Side-chain swaps in an antibody Fv against the Pseudomonas aeruginosa pilotin

Target, the type 3 secretion system pilotin of Pseudomonas aeruginosa: QPAPMSPKVTVGGSVGGVSLQARQAQLRLRLYAVVQGRMQTIAERRYRVSGLPLRYAFDLEVDRLEGEALYLRTELSWVGVAAVQASAWQQVAAGVDERVRLVRRDCFPNCTAARPEERSGND

Starting Fv, with heavy (H:) and light (L:) chains each numbered sequentially: VH: QVQLQESGPGLVKPSQTLSLTCSFSGFSLATGVVAVGWIRQPSGKGLEWLAHILFDDEKDYNPSLKSRLTISKDTSKNQVSLKITSVTAADTAVYFCAHIDMVRRSIDYWGQGTLVTVSS VL: DIQMTQSTSSLSASVGDRVTITCRASQSIEDSLNWYQQKPGKAVKLLIYYASKLQSGVPSRFSGSGSGTDYTLTISSLQQEDFATYFCQQFYIYPLTFGQGTKLEIK

Folding the sequences together gives this model.
Amino acid sequence: QPAPMSPKVTVGGSVGGVSLQARQAQLRLRLYAVVQGRMQTIAERRYRVSGLPLRYAFDLEVDRLEGEALYLRTELSWVGVAAVQASAWQQVAAGVDERVRLVRRDCFPNCTAARPEERSGND
Amino acid sequence: QVQLQESGPGLVKPSQTLSLTCSFSGFSLATGVVAVGWIRQPSGKGLEWLAHILFDDEKDYNPSLKSRLTISKDTSKNQVSLKITSVTAADTAVYFCAHIDMVRRSIDYWGQGTLVTVSS
Amino acid sequence: DIQMTQSTSSLSASVGDRVTITCRASQSIEDSLNWYQQKPGKAVKLLIYYASKLQSGVPSRFSGSGSGTDYTLTISSLQQEDFATYFCQQFYIYPLTFGQGTKLEIK
């Protein structure tokens, strides 16, 4: 009984919006969906890049999408430095070329770990 | 329908900590890519973005005030709080909380604002 | 930080006029520019996001245009309820910053 397998779809596009200033960078892309009433990561990709734009793709089974909205978190950091330099949120859909426009942090391109005099604002 | 309401002390003495709470309805920080944040407006002056917080506890602060600001959330109560330490007369302003759409990159719904006066 | 400049602090016009309010960024912001309306005693209202996109529930007489560093808000036929202060705001890099506002007064 040759029931068709669940088809796959691609969520993909390009990442841009900042200059890498001749640096090596890493991009971390996380795909989120609402699962049981909460935003949850359903896929992740990491890329090492020396220039933008970068082409990215997630190949997903259709049934994993569940008809829910999909959101993409993109984070740029320099190789060897953990601090995020620029980031973005997008709503995305399969079959659409989704352009990511990174937003630079105020410390870009020199974001670093917290300094000793910096105060934590978290509970 | 999205609604936000600020709650604050009205009057705070210099050097004390200003605490503000935003209670909101019509959306949840658990189900979308939304931040709740704070903007202030001193009398007769422009708007100044202070901070915002997302569903995953990601925070951004205005660096000119970062050492004095603390933003936090209680997702189950639909509340976001802001604390500003060591206040002076320069912190006298109307304080707005706002729904920020992180996908569109816009501040799309604002509360009515609450006046906070810093005075002896 | 990106400085947002609204060169006109106050502008007078009559009902029915076409009104243009300008905003300049200190560097290119790639259309990441929003417009807000503030009326006395009322919550601030988003009008335009991403330079030219109309927020839901905002009358079609409002429009936004521009690119790079130079942006405009246009009211095609001014109504009595449009008497307000208008702010531009960039969401291109942190910190988020606003123009100082343009007060639109009815002649």

Nothing here is measured at the bench; all structures and effects on binding are computed predictions.

1. The first design swaps E to W at position L:30, in CDR-L1, where the glutamate only grazes target R101. Predicted binding to the target: no change from the parent, here the starting Fv. The tryptophan lies against target R101, while L:I93 loses contact with target R104. An aromatic ring is a reasonable partner for arginine, but gains and losses may cancel. The swap is not kept.

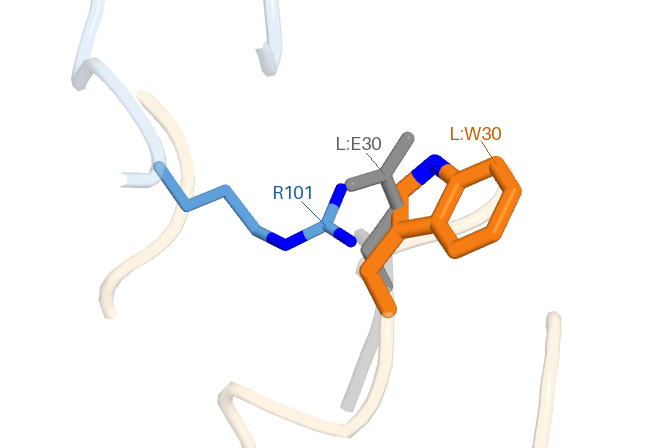
E to W at L:30 beside target R101, with the old side chain gray, the new one orange and target residues blue. Here and below, any dashes link polar atoms that lie close in one sampled model; some don't hold up in repeat predictions, and the text doesn't count them.

2. M to F at position H:102 changes a CDR-H3 residue that rests on target W89. Against the parent, this variant loses heavily on predicted affinity. The complex cannot be placed reliably, so there are no new contacts to read. Possibly the flexible methionine fits around the tryptophan in a way that a rigid ring cannot. H:M102 stays.

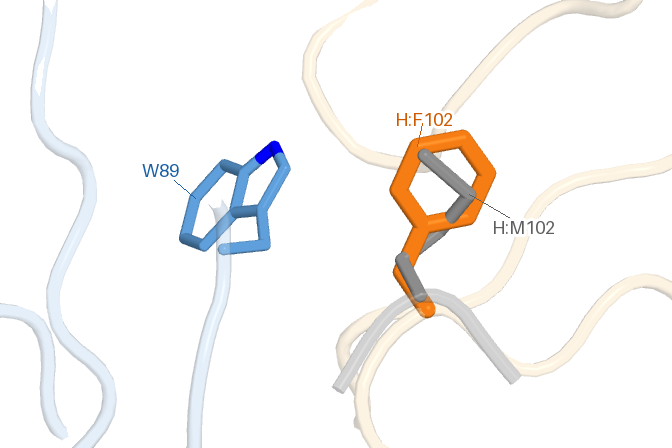
M to F at H:102, with target W89.

3. V to N at position H:103 replaces a CDR-H3 valine that touches target Y71, Q90 and Q91. Against the target, the variant is predicted to perform on par with the parent. Asparagine keeps the target Q90 contact and hydrogen-bonds to the Q91 backbone, but leaves Y71, and H:M102 comes off target W89. New polar bonding may offset the lost nonpolar contact. Valine is retained.

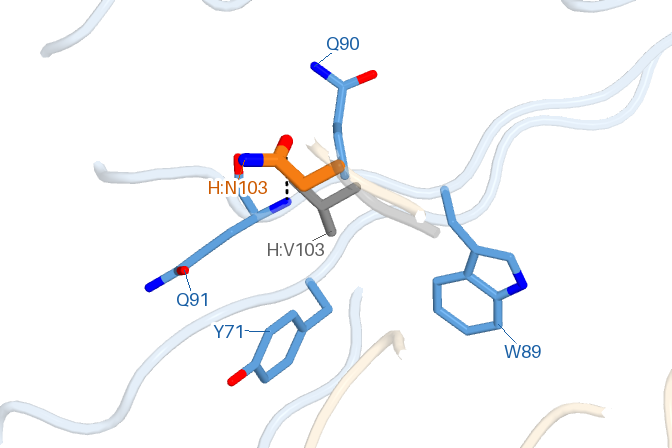
V to N at H:103, among target Y71, W89, Q90 and Q91.

4. L to Y at position H:54 alters a CDR-H2 residue that sits against target W89. Grafting this swap onto the parent greatly loosens its modelled grip on the target. No dependable bound arrangement emerges. The longer, hydroxyl-tipped ring may not fit where leucine does, though no contacts are available to confirm it. The swap is dropped.

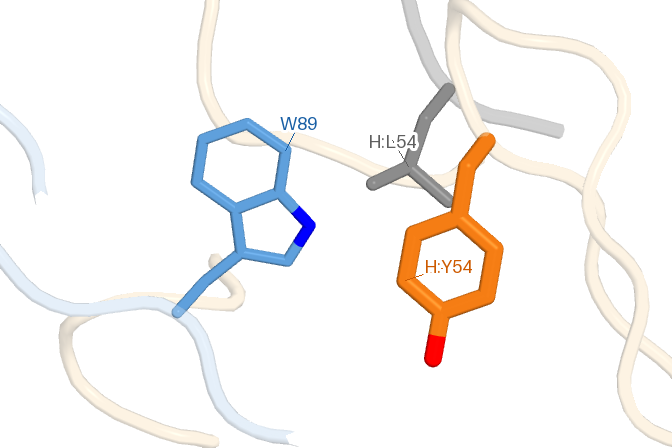
L to Y at H:54, with target W89.

5. T to S at position H:31 removes a methyl group from a CDR-H1 residue in faint contact with target V34, G37 and M39. Predicted binding: an improvement on the parent. Serine settles against target G37, and the Fv shifts on the target. Glycine has no side chain, so trimming the residue opposite plausibly lets the two surfaces approach more closely. This design becomes the parent.

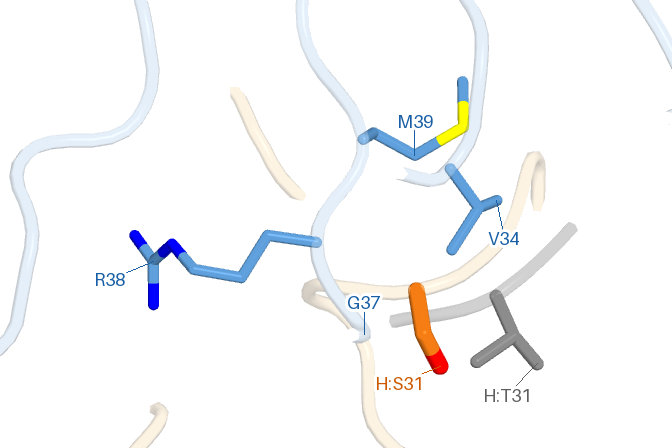
T to S at H:31, near target V34, G37, R38 and M39.

6. F to W at position H:55 enlarges a CDR-H2 ring that now contacts target Y32, M39 and W89. Against the parent, the variant loses on computed affinity. Tryptophan reaches the same residues, but the Fv moves, and H:D57 and H:K59 pick up contacts with the target's C-terminal tail. The larger ring may fit only by displacing the binder. Phenylalanine stays.

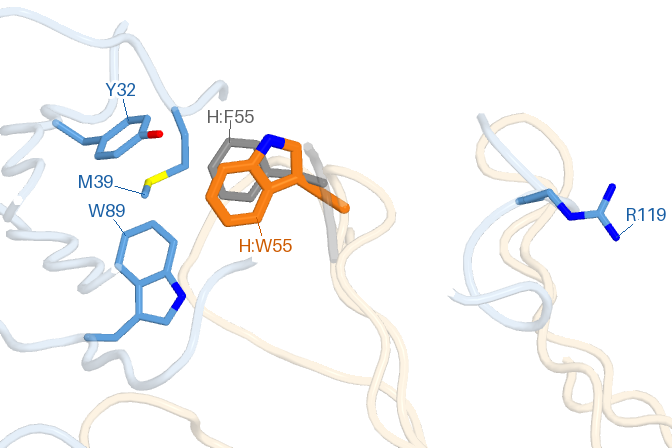
F to W at H:55, with target Y32, M39, W89 and R119.

7. V to F at position H:33 replaces a CDR-H1 valine nestled against target M39, Y71 and W89. Against the target, this design is predicted to perform far worse than the parent. Phenylalanine keeps those neighbours and adds target Y32, L72, R73 and Q90, while H:V103 loses target Y71. The extra contacts probably reflect crowding, with the ring intruding on space that CDR-H3 uses. The swap is discarded.

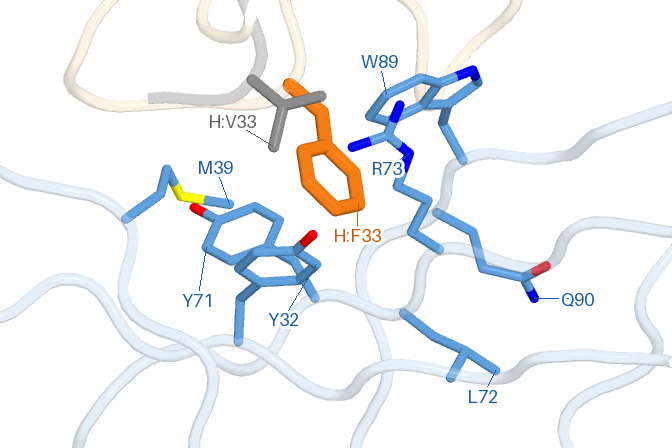
V to F at H:33, amid target Y32, M39, Y71, L72, R73, W89 and Q90.

8. S to F at position H:31 replaces the serine lying against target G37. Grafted onto the parent, it loosens the predicted grip. The ring meets target V34, the Fv shifts, and the backbone hydrogen bond between H:A30 and target M39 disappears. H:V33 also leaves target M39, and H:L54 leaves target W89. Together with the threonine result, this suggests that bulk here holds CDR-H1 away from the target. Serine stays.

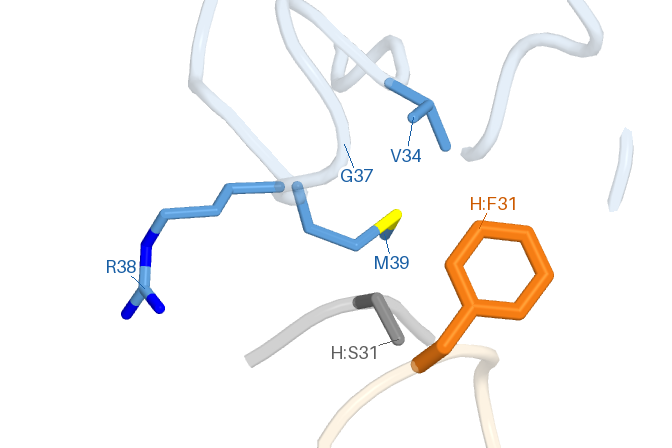
S to F at H:31, near target V34, G37, R38 and M39.

9. E to W at position L:30 is tried on the current parent, where the glutamate forms a salt bridge with target R101. Computed binding: no change from the parent. Tryptophan finds no lasting partner, and the Fv shifts, bringing H:K59 against target E118 and H:D57 near acidic residues of the tail. The contacts do not explain why losing the bridge costs nothing evident. The parent stands.

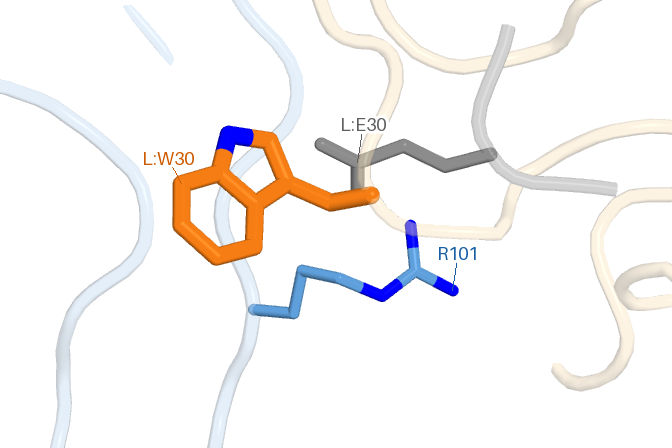
E to W at L:30, with target R101.

10. D to R at position H:57 reverses the charge of a CDR-H2 residue that just brushes target P116. Against the parent, the variant loses on predicted affinity. Arginine engages the target's tail, forming a salt bridge with D123 and hydrogen bonds to the G121 and N122 backbones, but it also lies beside positively charged target R119. That repulsion, or the cost of pinning down a probably mobile tail, may outweigh the new bonds. Aspartate is retained.

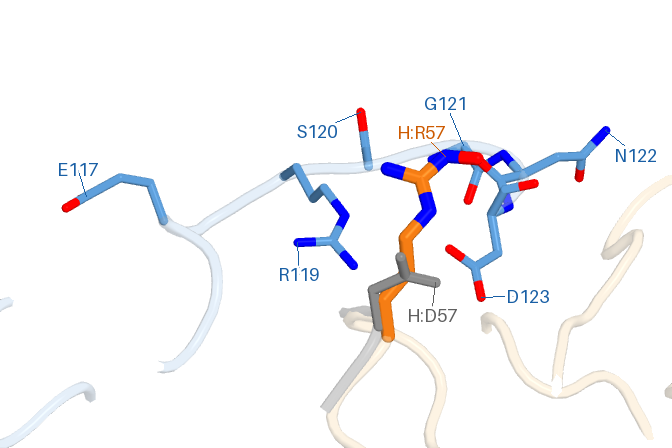
D to R at H:57, with target E117, R119, S120, G121, N122 and D123.

11. R to M at position H:105 removes a CDR-H3 charge that, in this parent, only skims target A88, R101 and V103. Against the target, the variant is expected to perform worse than the parent. Methionine stays in marginal contact with target R101 and V103, which explains little. In the starting Fv, H:R105 hydrogen-bonds to the target R101 backbone, so losing that capacity may matter. Arginine stays.

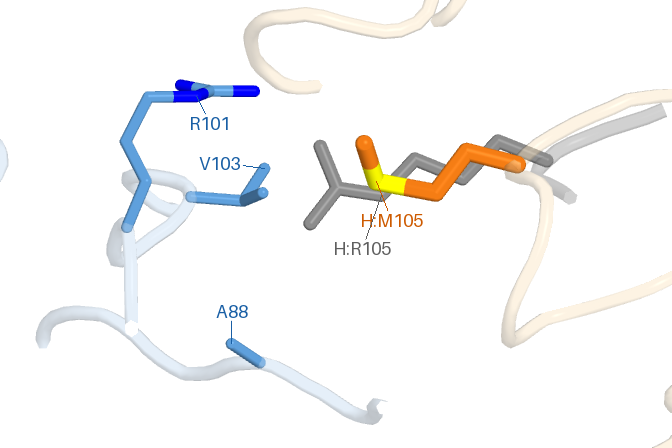
R to M at H:105, near target A88, R101 and V103.

12. Y to K at position L:94 changes a CDR-L3 residue that at present makes only glancing contact with target D106. Grafting it onto the parent slightly improves the modelled grip. The Fv shifts, yet lysine too has little contact with target D106. Attraction between their opposite charges could help, but no salt bridge appears and the cause is uncertain. The swap is carried forward alongside H:S31.

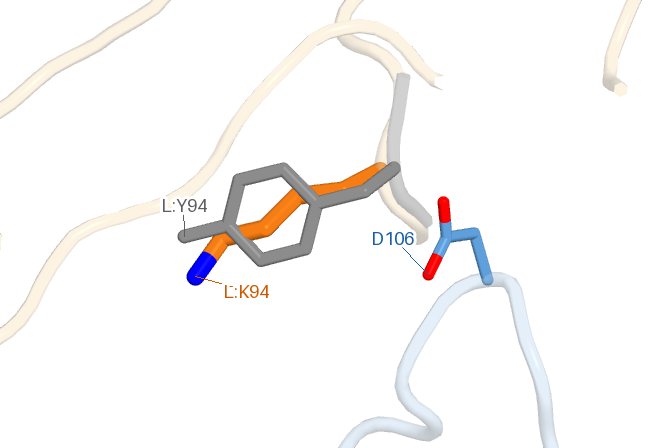
Y to K at L:94, beside target D106.

13. V to L at position H:103 lengthens the CDR-H3 side chain that touches target Y71 and Q90. Predicted binding: a slight improvement on the parent. Leucine holds both contacts and also reaches target W89. Its extra carbon plausibly covers more of this aromatic patch, whereas asparagine only traded one kind of contact for another. This design is the new parent.

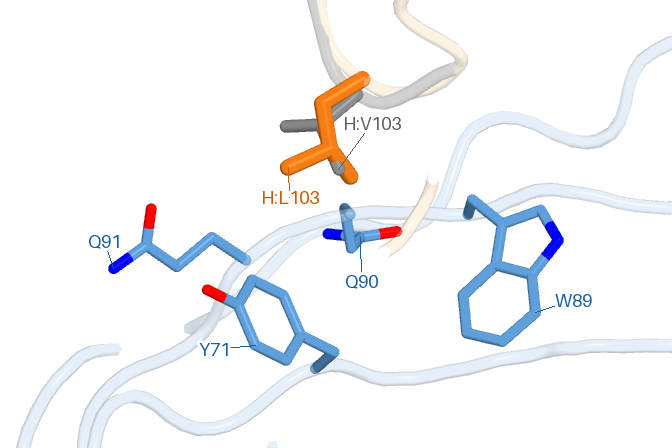
V to L at H:103, among target Y71, W89, Q90 and Q91.

14. F to W at position H:55 is tried on this parent, whose phenylalanine still lies against target Y32, M39 and W89. The variant loses to the parent by a wide margin on predicted affinity. This time no trustworthy complex is obtained. Losses in both backgrounds suggest that the site has room for a single ring but poorly accommodates a fused pair. H:F55 stays.

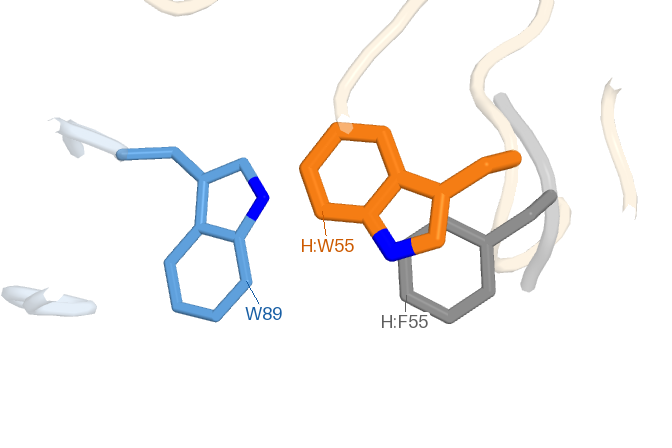
F to W at H:55 near target W89, with the old binder laid onto the new pose.

15. E to W at position L:30 now enters the parent carrying L:K94 and H:L103, where the glutamate again pairs with target R101. Against the target, the variant is predicted to perform worse than the parent. Tryptophan makes no stable contact, and L:I93 separates from target D106. The lost salt bridge may contribute, but the same loss is tolerated in design 9, so its value seems to depend on the surrounding interface. Glutamate is kept.

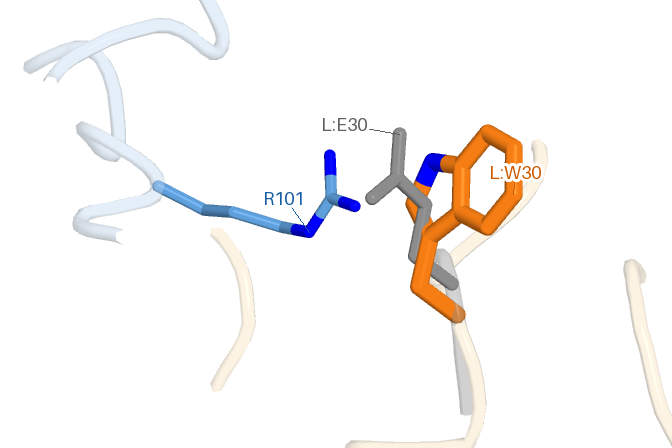
E to W at L:30, shown with target R101.

16. E to D at position H:58 shortens a CDR-H2 side chain that forms a salt bridge with target R73 but sits near negatively charged target E75. Grafted onto the parent, it leaves the computed grip unchanged. Aspartate keeps target R73, avoids E75 and adds a bridge to R115, while the Fv shifts and L:I93 leaves target D106. Either acid appears able to supply the charge needed here. The parent stands.

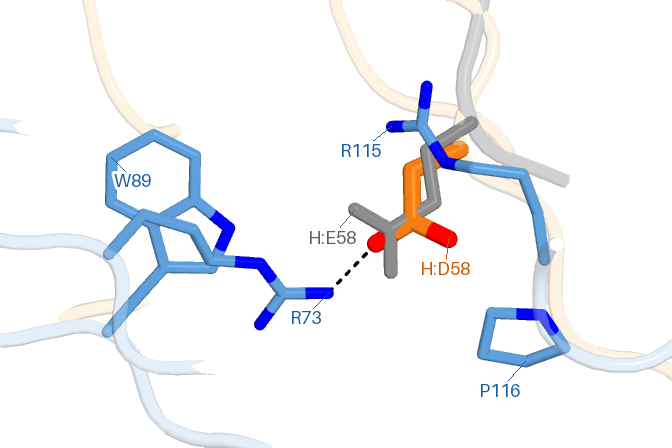
E to D at H:58, with target R73, W89, R115 and P116.

17. This design combines G to S at position H:32, E to D at position H:58 and K to Y at position L:94. In the parent, H:G32 in CDR-H1 grazes target M39, H:E58 pairs with target R73 near E75, and L:K94 shares a backbone hydrogen bond with target D106. Predicted binding: an improvement on the parent. H:S32 still only grazes target M39, and H:D58 keeps its bridge without the nearby like charge. L:Y94 lies along target V103, R105 and D106, bonding backbone to backbone with R104. Elsewhere, H:V33 regains target M39, and target R105 gains a hydrogen bond with the H:K59 backbone and a salt bridge with H:D60. Better seating of this target loop may explain the gain, but no single swap can take the credit. All three are carried forward.

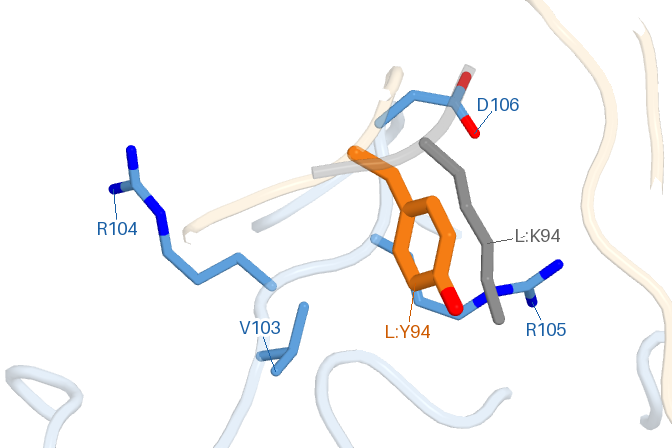
K to Y at L:94, along target V103, R104, R105 and D106.

18. This design combines S to Y at position H:31, V to W at position H:33 and Y to L at position L:92. In the parent, H:S31 lightly contacts target V34, G37 and M39, H:V33 sits against target M39, Y71 and W89, and L:Y92 in CDR-L3 skims target V103 and R104. Against the parent, the variant loses heavily on predicted affinity. Its placement on the target is too uncertain to interpret. Crowding in CDR-H1 would agree with designs 7 and 8, although the three effects cannot be separated. None of the swaps is kept.

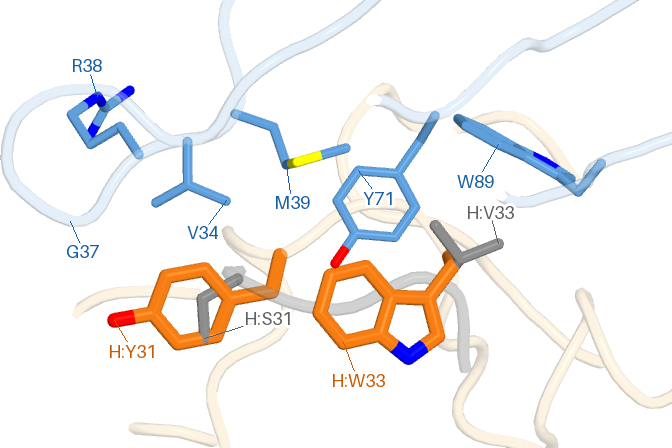
V to W at H:33 and S to Y at H:31, with target V34, G37, R38, M39, Y71 and W89.

The best overall is design 17, which has a confidently modelled interface and is predicted to bind far better than the starting Fv. It differs from the start by H:S31, H:S32, H:D58 and H:L103, with L:94 back at its original tyrosine.

Final sequence: VH: QVQLQESGPGLVKPSQTLSLTCSFSGFSLASSVVAVGWIRQPSGKGLEWLAHILFDDDKDYNPSLKSRLTISKDTSKNQVSLKITSVTAADTAVYFCAHIDMLRRSIDYWGQGTLVTVSS VL: DIQMTQSTSSLSASVGDRVTITCRASQSIEDSLNWYQQKPGKAVKLLIYYASKLQSGVPSRFSGSGSGTDYTLTISSLQQEDFATYFCQQFYIYPLTFGQGTKLEIK

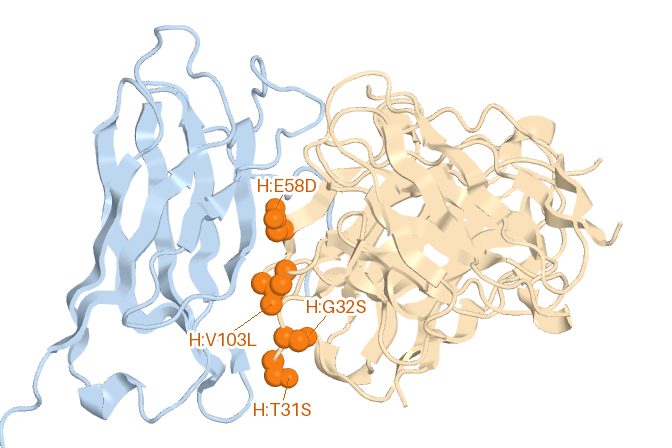
The whole final complex, with the target pale blue, the binder pale orange and side chains that differ from the start as orange spheres.

The predictions favor moderately sized nonpolar side chains around target W89 and its neighbours M39 and Y71. H:V33, H:L54, H:F55, H:M102 and H:L103 form this core, with leucine slightly preferred to valine at H:103. Beside it they favor a small residue at H:31, facing target G37, and an intact backbone hydrogen bond from H:A30 to target M39.

Around the core, the favored design sets an acid at H:58 against target R73 and another at H:60 against target R105. It keeps arginine at H:105, bonded to the target R101 backbone. L:I93 and L:Y94 follow the target loop from V103 to D106, although the preference between tyrosine and lysine at L:94 remains unsettled.

Above all, the predictions argue against new or larger aromatic rings at H:31, H:33, H:54, H:55 and H:102. They also disfavor arginine at H:57 and methionine at H:105, and tryptophan at L:30 is neutral at best. Added contacts, whether in the crowded core or along the target's tail, do not by themselves signal stronger predicted binding.